# Side-chain substitutions in a minibinder against a DUF4136 protein

The target was a DUF4136 domain-containing protein. Its binding site consisted mostly of loops, along with a short stretch of helix.

Target sequence: MLKGCGAVALPLMLSACSWSWFGLNSPPRAAAHSTGWLSVAPASDFVYMPARNGQVSPNRIENTAMTGIVLKTDINEAVRNGVASSLRIAGFHLTEGGKVLSGSIETFTVDDARSPAFWTLKMRYIVTDAATQKVVFSTVKTVRQKSPKFTSNTIAIEDTVRLSVDALISDPGFVKSVN

The starting design was a 94-residue minibinder: DKHEEFIEELKKSNKAKVIFEDGTEEIVELTEEFKEVVLEDIKHPLKHPEHLKENMENRGIPYKPEEVFVHILKMDLDKLTGKPVKKVILLPAQ

Modelled complex:
């Protein structure tokens, strides 16, 4: 009975993201493109908060089932590279200067007690104007991605970051901030 | 083939003898629900054994490609029993 909570949690996460968008209630006058111009900050500016807070090592994903997941690379590097790749694939122009995307990884966990495994990523995204050093957009996106149990954790992490970026680029405030 | 033999043996078994890393042993009942979990868990590794290899390495567990199904069964039994499993012997129904 409680095992169905994972499926319910997925719709709730998606609904929360959808609700934040509908809260504005105005059709955007800006182009509905998923494109724009920005740079993606180095991995050091994608702070892995659980590691910074001393909760896990920099290359570890906390597993709520049993054994933690230890990667060959640091989580901030994997996330930064996944963010850059996902933006490029979505048609964004990654250039130096102008607007700079950075952020923090507030939560990154997996529950692989059963199949499918569920990954939770809570990202804070920050867009900064490079010339003024002022924050021009900030948001929090929480996503829950499923993967086959015993899949490549590298691929599952990449897919989870892509889902988070999909939520980011669907935010009209983000698109406006980089156009 | 060896994959089909494992699946058939699992389906025919109601119990398993489990030897834990601490040296203790117990007989574990294999419910139909648990067997369905194992059968679901082997689908992806059958198609992508390199994914299972990486996944096990990320957990600090040695990977033995000739024992893919044994690895999966042990990991699911770790969860079921709450203790690290060293060896599993399926006990067919009488």
């Amino acid at each position: 009975m409680l095992k169905g909570c994972g499926a319910v949690a997925l719709p709730l996460m998606l609904s929360a993201c959808s609700w934040s968008w509908f809260g504005l209630n105005s059709p955007p006058r800006a182009a509905a493109h998923s494109t724009g111009w920005l740079s993606v900050a180095p991995a050091s500016d994608f702070v892995y908060m659980p590691a910074r807070n001393g909760q896990v090592s920099p290359n570890r994903i906390e597993n709520t089932a049993m054994t933690g997941i230890v990667l060959k690379t640091d989580i901030n590097e994997a996330v930064r590279n996944g963010v850059a790749s996902s933006l490029r694939i979505a048609g964004f122009h990654l250039t130096e200067g102008g607007k700079v995307l950075s952020g923090s990884i507030e939560t990154f966990t997996v529950d692989d007690a059963r199949s499918p495994a569920f990954w939770t990523l809570k990202m804070r995204y920050i867009v900064t104007d490079a010339a003024t050093q002022k924050v021009v957009f900030s948001t929090v996106k929480t996503v829950r991605q499923k993967s086959p149990k015993f899949t490549s954790n590298t691929i599952a992490i990449e897919d989870t970051v892509r889902l988070s970026v999909d939520a980011l680029i669907s935010d009209p405030g983000f698109v406006k901030s980089v156009n | 083939d060896k994959h089909e033999e494992f699946i058939e043996e699992l389906k025919k078994s109601n119990k398993a003898k489990v030897i834990f890393e601490d040296g203790t042993e117990e007989i574990v009942e294999l419910t139909e629900e648990f067997k369905e979990v194992v059968l679901e868990d082997i689908k992806h590794p059958l198609k992508h054994p390199e994914h299972l290899k990486e996944n096990m390495e990320n957990r600090g567990i040695p990977y033995k490609p000739e024992e893919v199904f044994v690895h999966i069964l042990k990991m699911d039994l770790d969860k079921l029993t709450g203790k690290p499993v060293k060896k599993v012997i399926l006990l067919p129904a009488q």

The site spanned target residues 65–72, 112–115 and 148–155, which faced the binder's second, third and fourth helices. None of these binders was made or tested, so every structure and binding effect here is a computed prediction. Each mutant was built on the running best, initially the starting design, and compared with it.

Mutant 1. For histidine 51 to glutamate, the prediction was no difference in binding. The histidine, in helix 3, had rested against target Thr151, Ser152 and Ile155. Glutamate gave up Ile155 but hydrogen-bonded to Thr151 and the Ser152 backbone, while binder Met56 and Ile72 met target Phe150. The gains may have offset the loss, and the substitution was not kept.

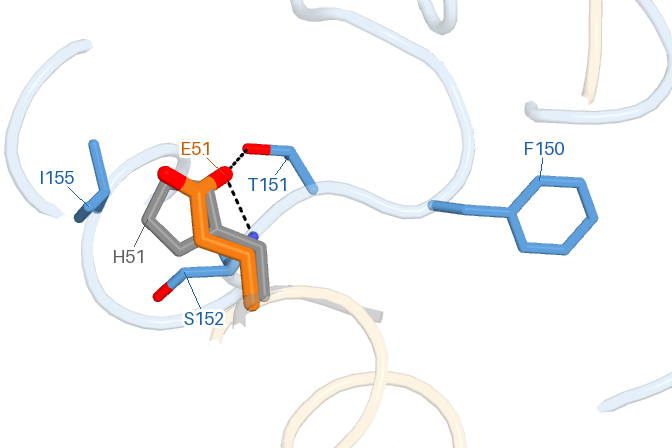
Histidine 51 to glutamate, with the old side chain in gray, the new one in orange, and target Phe150, Thr151, Ser152 and Ile155 in blue. These views use one predicted model apiece and draw its polar contacts as dashes; the text goes by what most predictions agree on, which may be fewer bonds.

Mutant 2. With histidine 51 changed to serine, predicted engagement of the target waned. Serine still touched target Thr151 and Ser152, but it lost Ile155 without making glutamate's hydrogen bonds, which probably left the loss uncompensated.

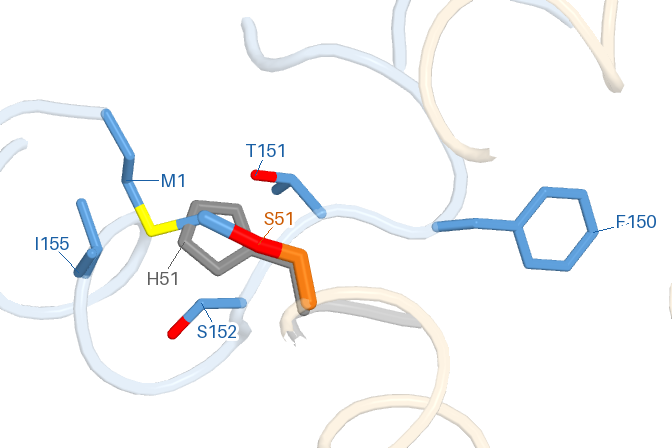
Histidine 51 to serine, beside target Phe150, Thr151, Ser152 and Ile155.

Mutant 3. Changing glutamate 9 to lysine was predicted to leave binding intact. Neither side chain made steady contact with the target from this spot in helix 1, which likely explains why reversing the charge mattered so little. Binder Ile72 gained a contact with target Phe150, but the starting design remained the running best.

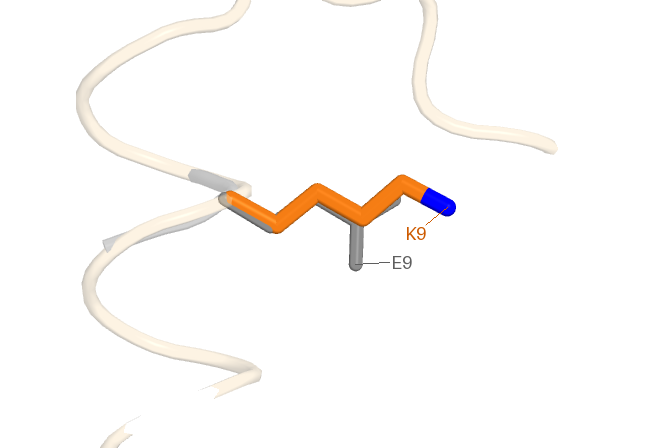
Glutamate 9 to lysine, with the old binder overlaid on the new pose and no target residue close enough to draw.

Mutant 4. Per the model, arginine 59 to leucine probably impaired recognition severely. From helix 3, the arginine had lain against target Ile69 and formed a salt bridge with target Asp112. The mutant could not be placed reliably on the target, plausibly because a short, uncharged leucine cannot pair with aspartate.

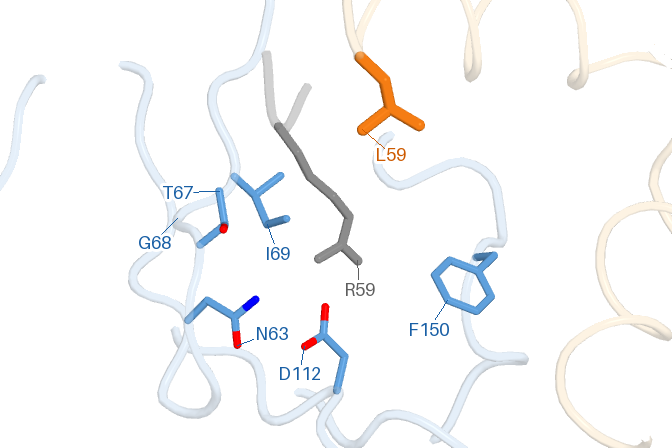
Arginine 59 to leucine, overlaid on the earlier pose near target Ile69, Asp112 and Phe150.

Mutant 5. Once lysine 79 became asparagine, the binder was expected to grip more tightly than the running best. The lysine, in helix 4, had leaned on target Ala113, whereas asparagine hydrogen-bonded to the backbone of target Asp112. Binder Asp41 also gained a hydrogen bond to target Ser115, and binder Ile72 met target Phe150. A compact amide may suit this loop's backbone better than a long, flexible lysine. The substitution was carried forward.

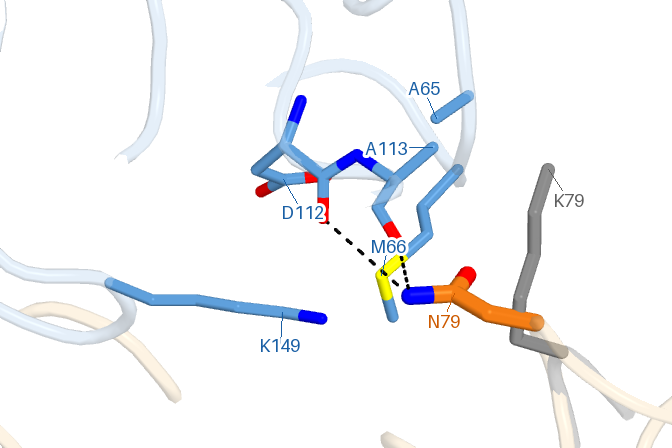
Lysine 79 to asparagine, with target Met66, Asp112, Ala113 and Lys149.

Mutant 6. The binder with arginine 59 changed to alanine was predicted to underperform the running best by a wide margin. Alanine cannot form the salt bridge to target Asp112, and no dependable bound arrangement emerged, again suggesting that this charge pair mattered.

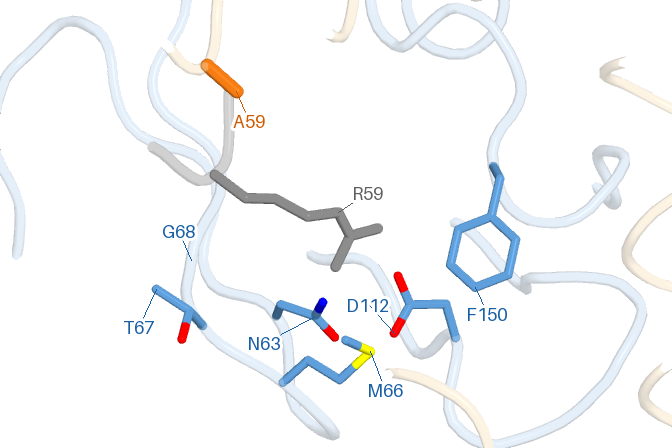
Arginine 59 to alanine, overlaid on the earlier pose near target Thr67, Asp112 and Phe150.

Mutant 7. For aspartate 78 to alanine, the computed verdict was better binding. The aspartate, in helix 4, had only grazed target Met66, while alanine settled against it. A methyl group is probably a better neighbor than a carboxylate for methionine's nonpolar side chain. Although binder Asp41 lost its hydrogen bond to target Ser115, Ala78 joined Asn79 in the running best.

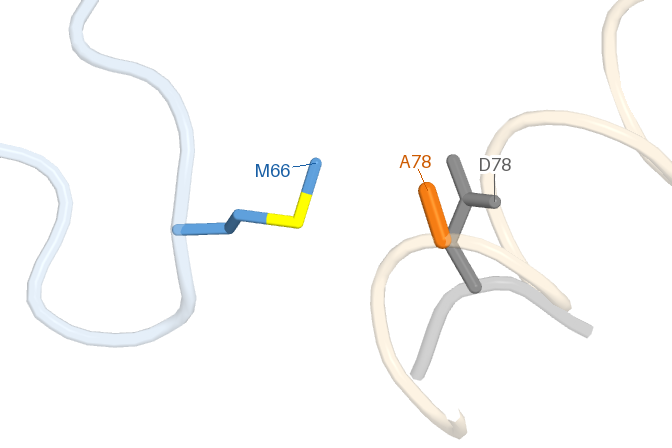
Aspartate 78 to alanine, next to target Met66.

Mutant 8. Modelled engagement weakened when asparagine 58 became glutamine. Both versions of this helix 3 residue touched target Ile69, hydrogen-bonded to target Asn153 and paired backbone to backbone with target Val70. Glutamine, one carbon longer, traded the side-chain hydrogen bond to the Val70 backbone for one to target Thr154. That may have been a poor exchange, though binder Met56 also lost contact with target Phe150.

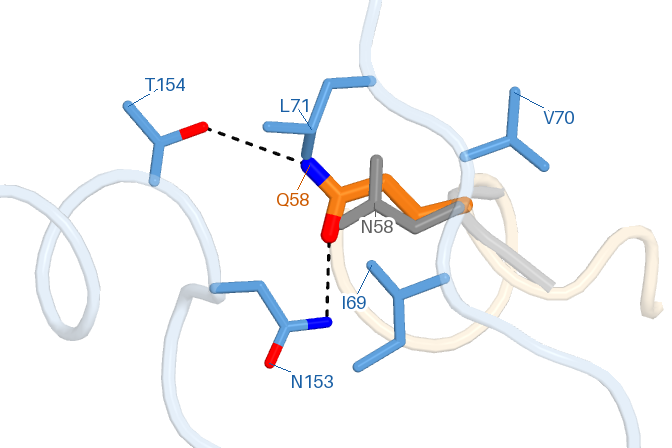
Asparagine 58 to glutamine, with target Ile69, Val70, Asn153 and Thr154.

Mutant 9. Changing glutamate 54 to aspartate was predicted to lower binding sharply. From helix 3, glutamate had hydrogen-bonded to target Ser152 and Thr154 and to the backbones of Asn153 and Thr154. Aspartate lost the bonds to Thr154, and binder Met56 came away from target Phe150. Since the charge was unchanged, shorter reach was the likely problem.

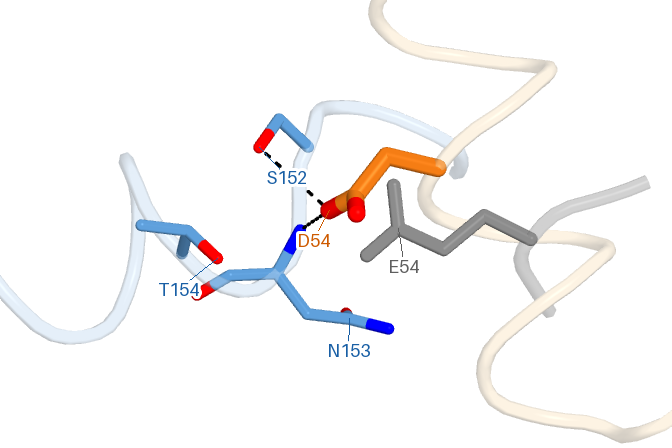
Glutamate 54 to aspartate, beside target Ser152, Asn153 and Thr154.

Mutant 10. According to the model, asparagine 55 to glutamate probably did great harm to recognition. This helix 3 asparagine had sat against target Phe150 while hydrogen-bonding to target Asn153 and the Thr151 backbone. The mutant's placement was uncertain, but glutamate is longer, charged and unable to donate hydrogen bonds, any of which could have upset that arrangement.

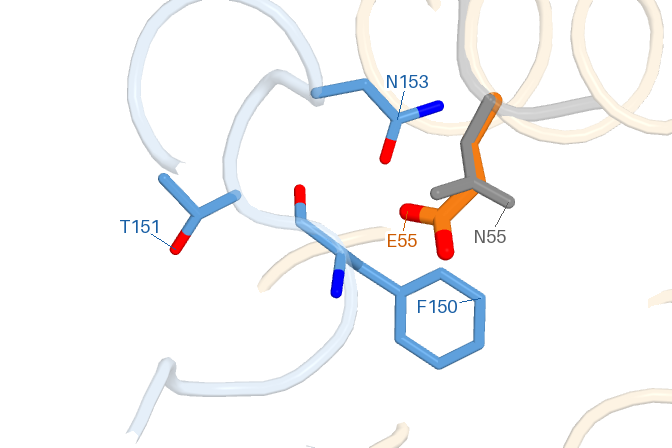
Asparagine 55 to glutamate, with target Phe150, Thr151 and Asn153.

Mutant 11. Once histidine 44 became leucine, the predicted grip was far looser than that of the running best. Leucine preserved this helix 2 position's packing against target Pro148 and Thr151 but could not hydrogen-bond to Thr151, suggesting that packing alone was not enough. Elsewhere, binder Asp41 regained its bond to target Ser115, and binder Met56 left target Phe150.

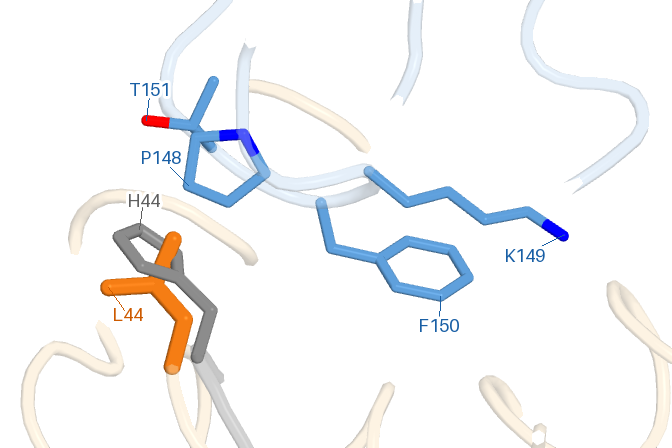
Histidine 44 to leucine, beside target Pro148, Lys149, Phe150 and Thr151.

Mutant 12. The binder with leucine 52 changed to valine roughly matched the running best in predicted binding. Leucine, in helix 3, had pressed against target Phe150, which the smaller valine only brushed. Binder Asn55 lost its bond to target Asn153, but it and binder Arg59 gained hydrogen bonds to the target Lys149 backbone, and binder Asp41 bonded to target Ser115. These shifts may have balanced out, and Leu52 stayed.

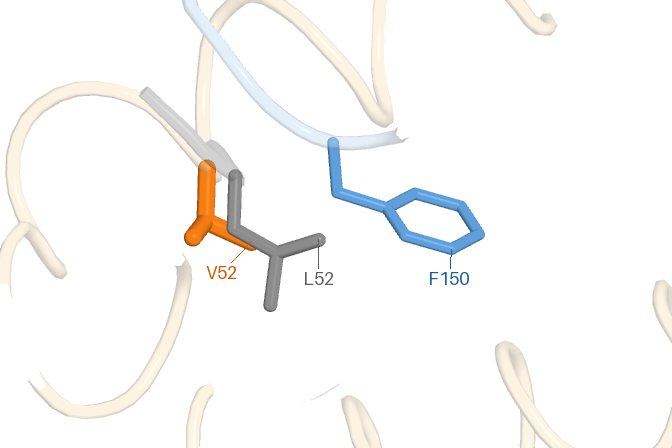
Leucine 52 to valine, next to target Phe150.

Mutant 13. For isoleucine 72 to tyrosine, the prediction was far worse binding. Isoleucine had contacted target Phe150 from helix 4, and the mutant gave no trustworthy complex. There may have been too little room for a bulky tyrosine ring.

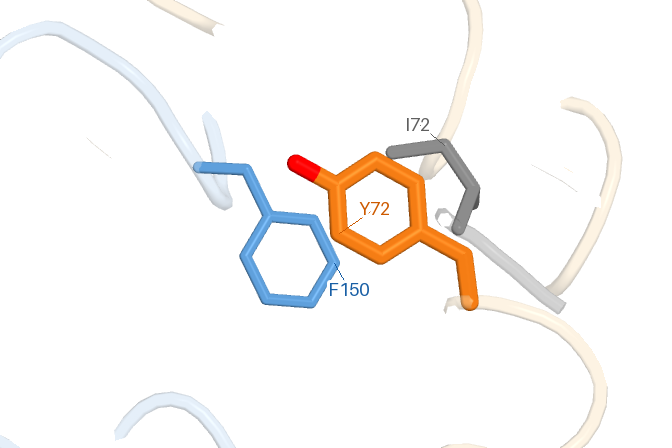
Isoleucine 72 to tyrosine, next to target Phe150.

Mutant 14. Computed engagement fell steeply with arginine 59 changed to histidine. Histidine still touched target Ile69 and hydrogen-bonded to the target Thr67 backbone, but the salt bridge to target Asp112 was gone. Other losses included binder Asp41's salt bridge to target Lys149 and binder Asn55's hydrogen bond to target Asn153. Like leucine and alanine, histidine apparently could not replace arginine's reach and charge.

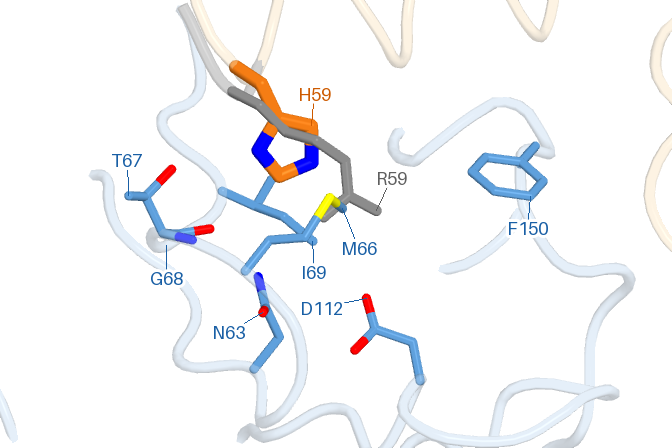
Arginine 59 to histidine, with target Thr67, Ile69, Asp112 and Phe150.

Mutant 15. Changing asparagine 55 to isoleucine was expected to reduce binding greatly. The mutant had no reliable placement to inspect. A branched, nonpolar side chain cannot reproduce the hydrogen bonds to target Asn153 and the Thr151 backbone, and together with the glutamate result this suggested a need for a small, neutral amide.

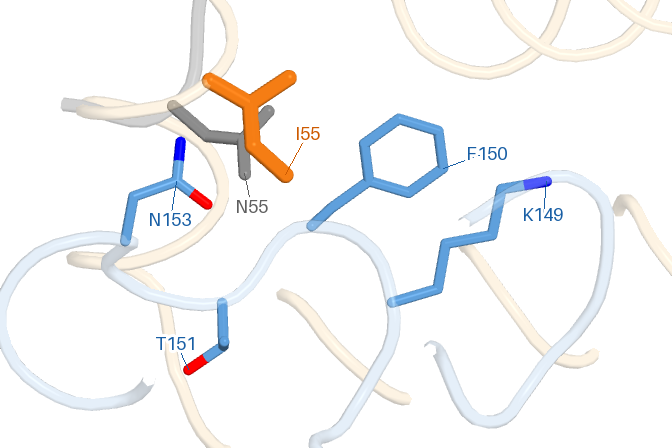
Asparagine 55 to isoleucine, overlaid on the earlier pose near target Lys149, Phe150, Thr151 and Asn153.

Mutant 16. Per the model, methionine 75 to aspartate probably enhanced recognition. Methionine, in helix 4, had rested on target Phe150. Aspartate retained that contact and added a salt bridge to target Lys149 and a hydrogen bond to target Thr67, which likely explains the gain. Among other shifts, binder Val37 reached target Arg114, while binder Asn58 lost contact with target Ile69. Asp75 was carried forward.

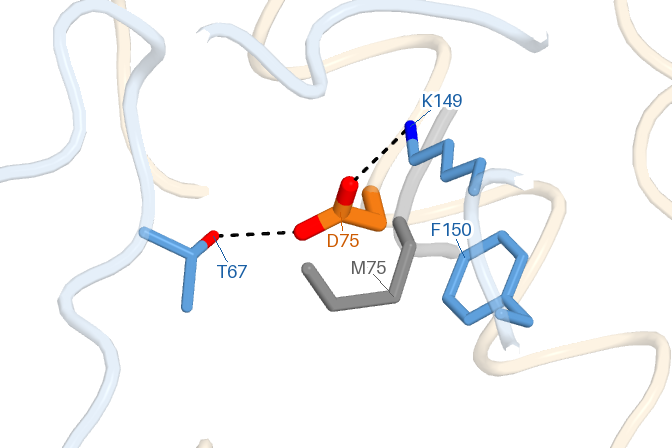
Methionine 75 to aspartate, with target Thr67, Lys149 and Phe150.

Mutant 17. Once asparagine 58 became tyrosine, the binder was predicted to hold the target much more loosely than the running best did. Asparagine had linked the target Val70 backbone and target Asn153 through hydrogen bonds. The mutant found no convincing bound position, and as with glutamine, a larger side chain seemed to fit poorly here.

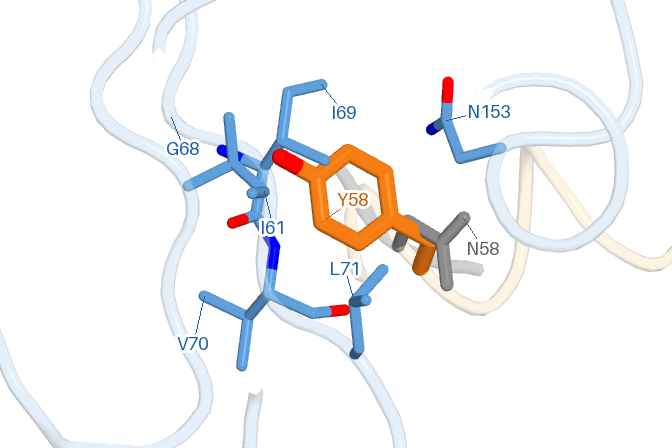
Asparagine 58 to tyrosine, overlaid on the earlier pose near target Ile69, Val70, Leu71 and Asn153.

The best design overall combined lysine 79 to asparagine, aspartate 78 to alanine and methionine 75 to aspartate, and its predicted binding was far better than that of the start.

Final sequence: DKHEEFIEELKKSNKAKVIFEDGTEEIVELTEEFKEVVLEDIKHPLKHPEHLKENMENRGIPYKPEEVFVHILKDDLANLTGKPVKKVILLPAQ

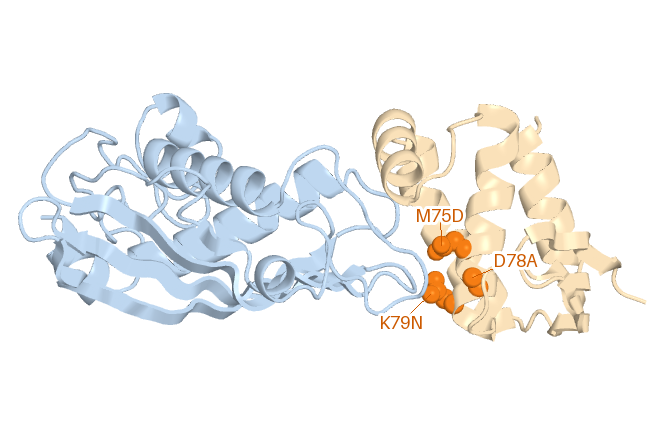
The final complex, with the target in pale blue, the binder in pale orange and the side chains that differ from the start as orange spheres.

Against this target, the predictions favored well-fitted polar side chains around a packed contact with target Phe150. On the binder, that meant arginine at 59 for target Asp112, glutamate at 54 to reach target Thr154, histidine at 44 to hydrogen-bond to target Thr151, and asparagines at 55 and 58 to bond to the target's backbone. Along helix 4, they favored isoleucine at 72 against target Phe150, aspartate at 75 for target Lys149, alanine at 78 against target Met66, and asparagine at 79 for nearby target backbone.

Binder position 51 tolerated glutamate but not serine, and position 52 tolerated valine. The predictions argued against replacing binder Arg59 or Asn55, shortening Glu54, making His44 nonpolar, or adding bulk at Asn58 or Ile72.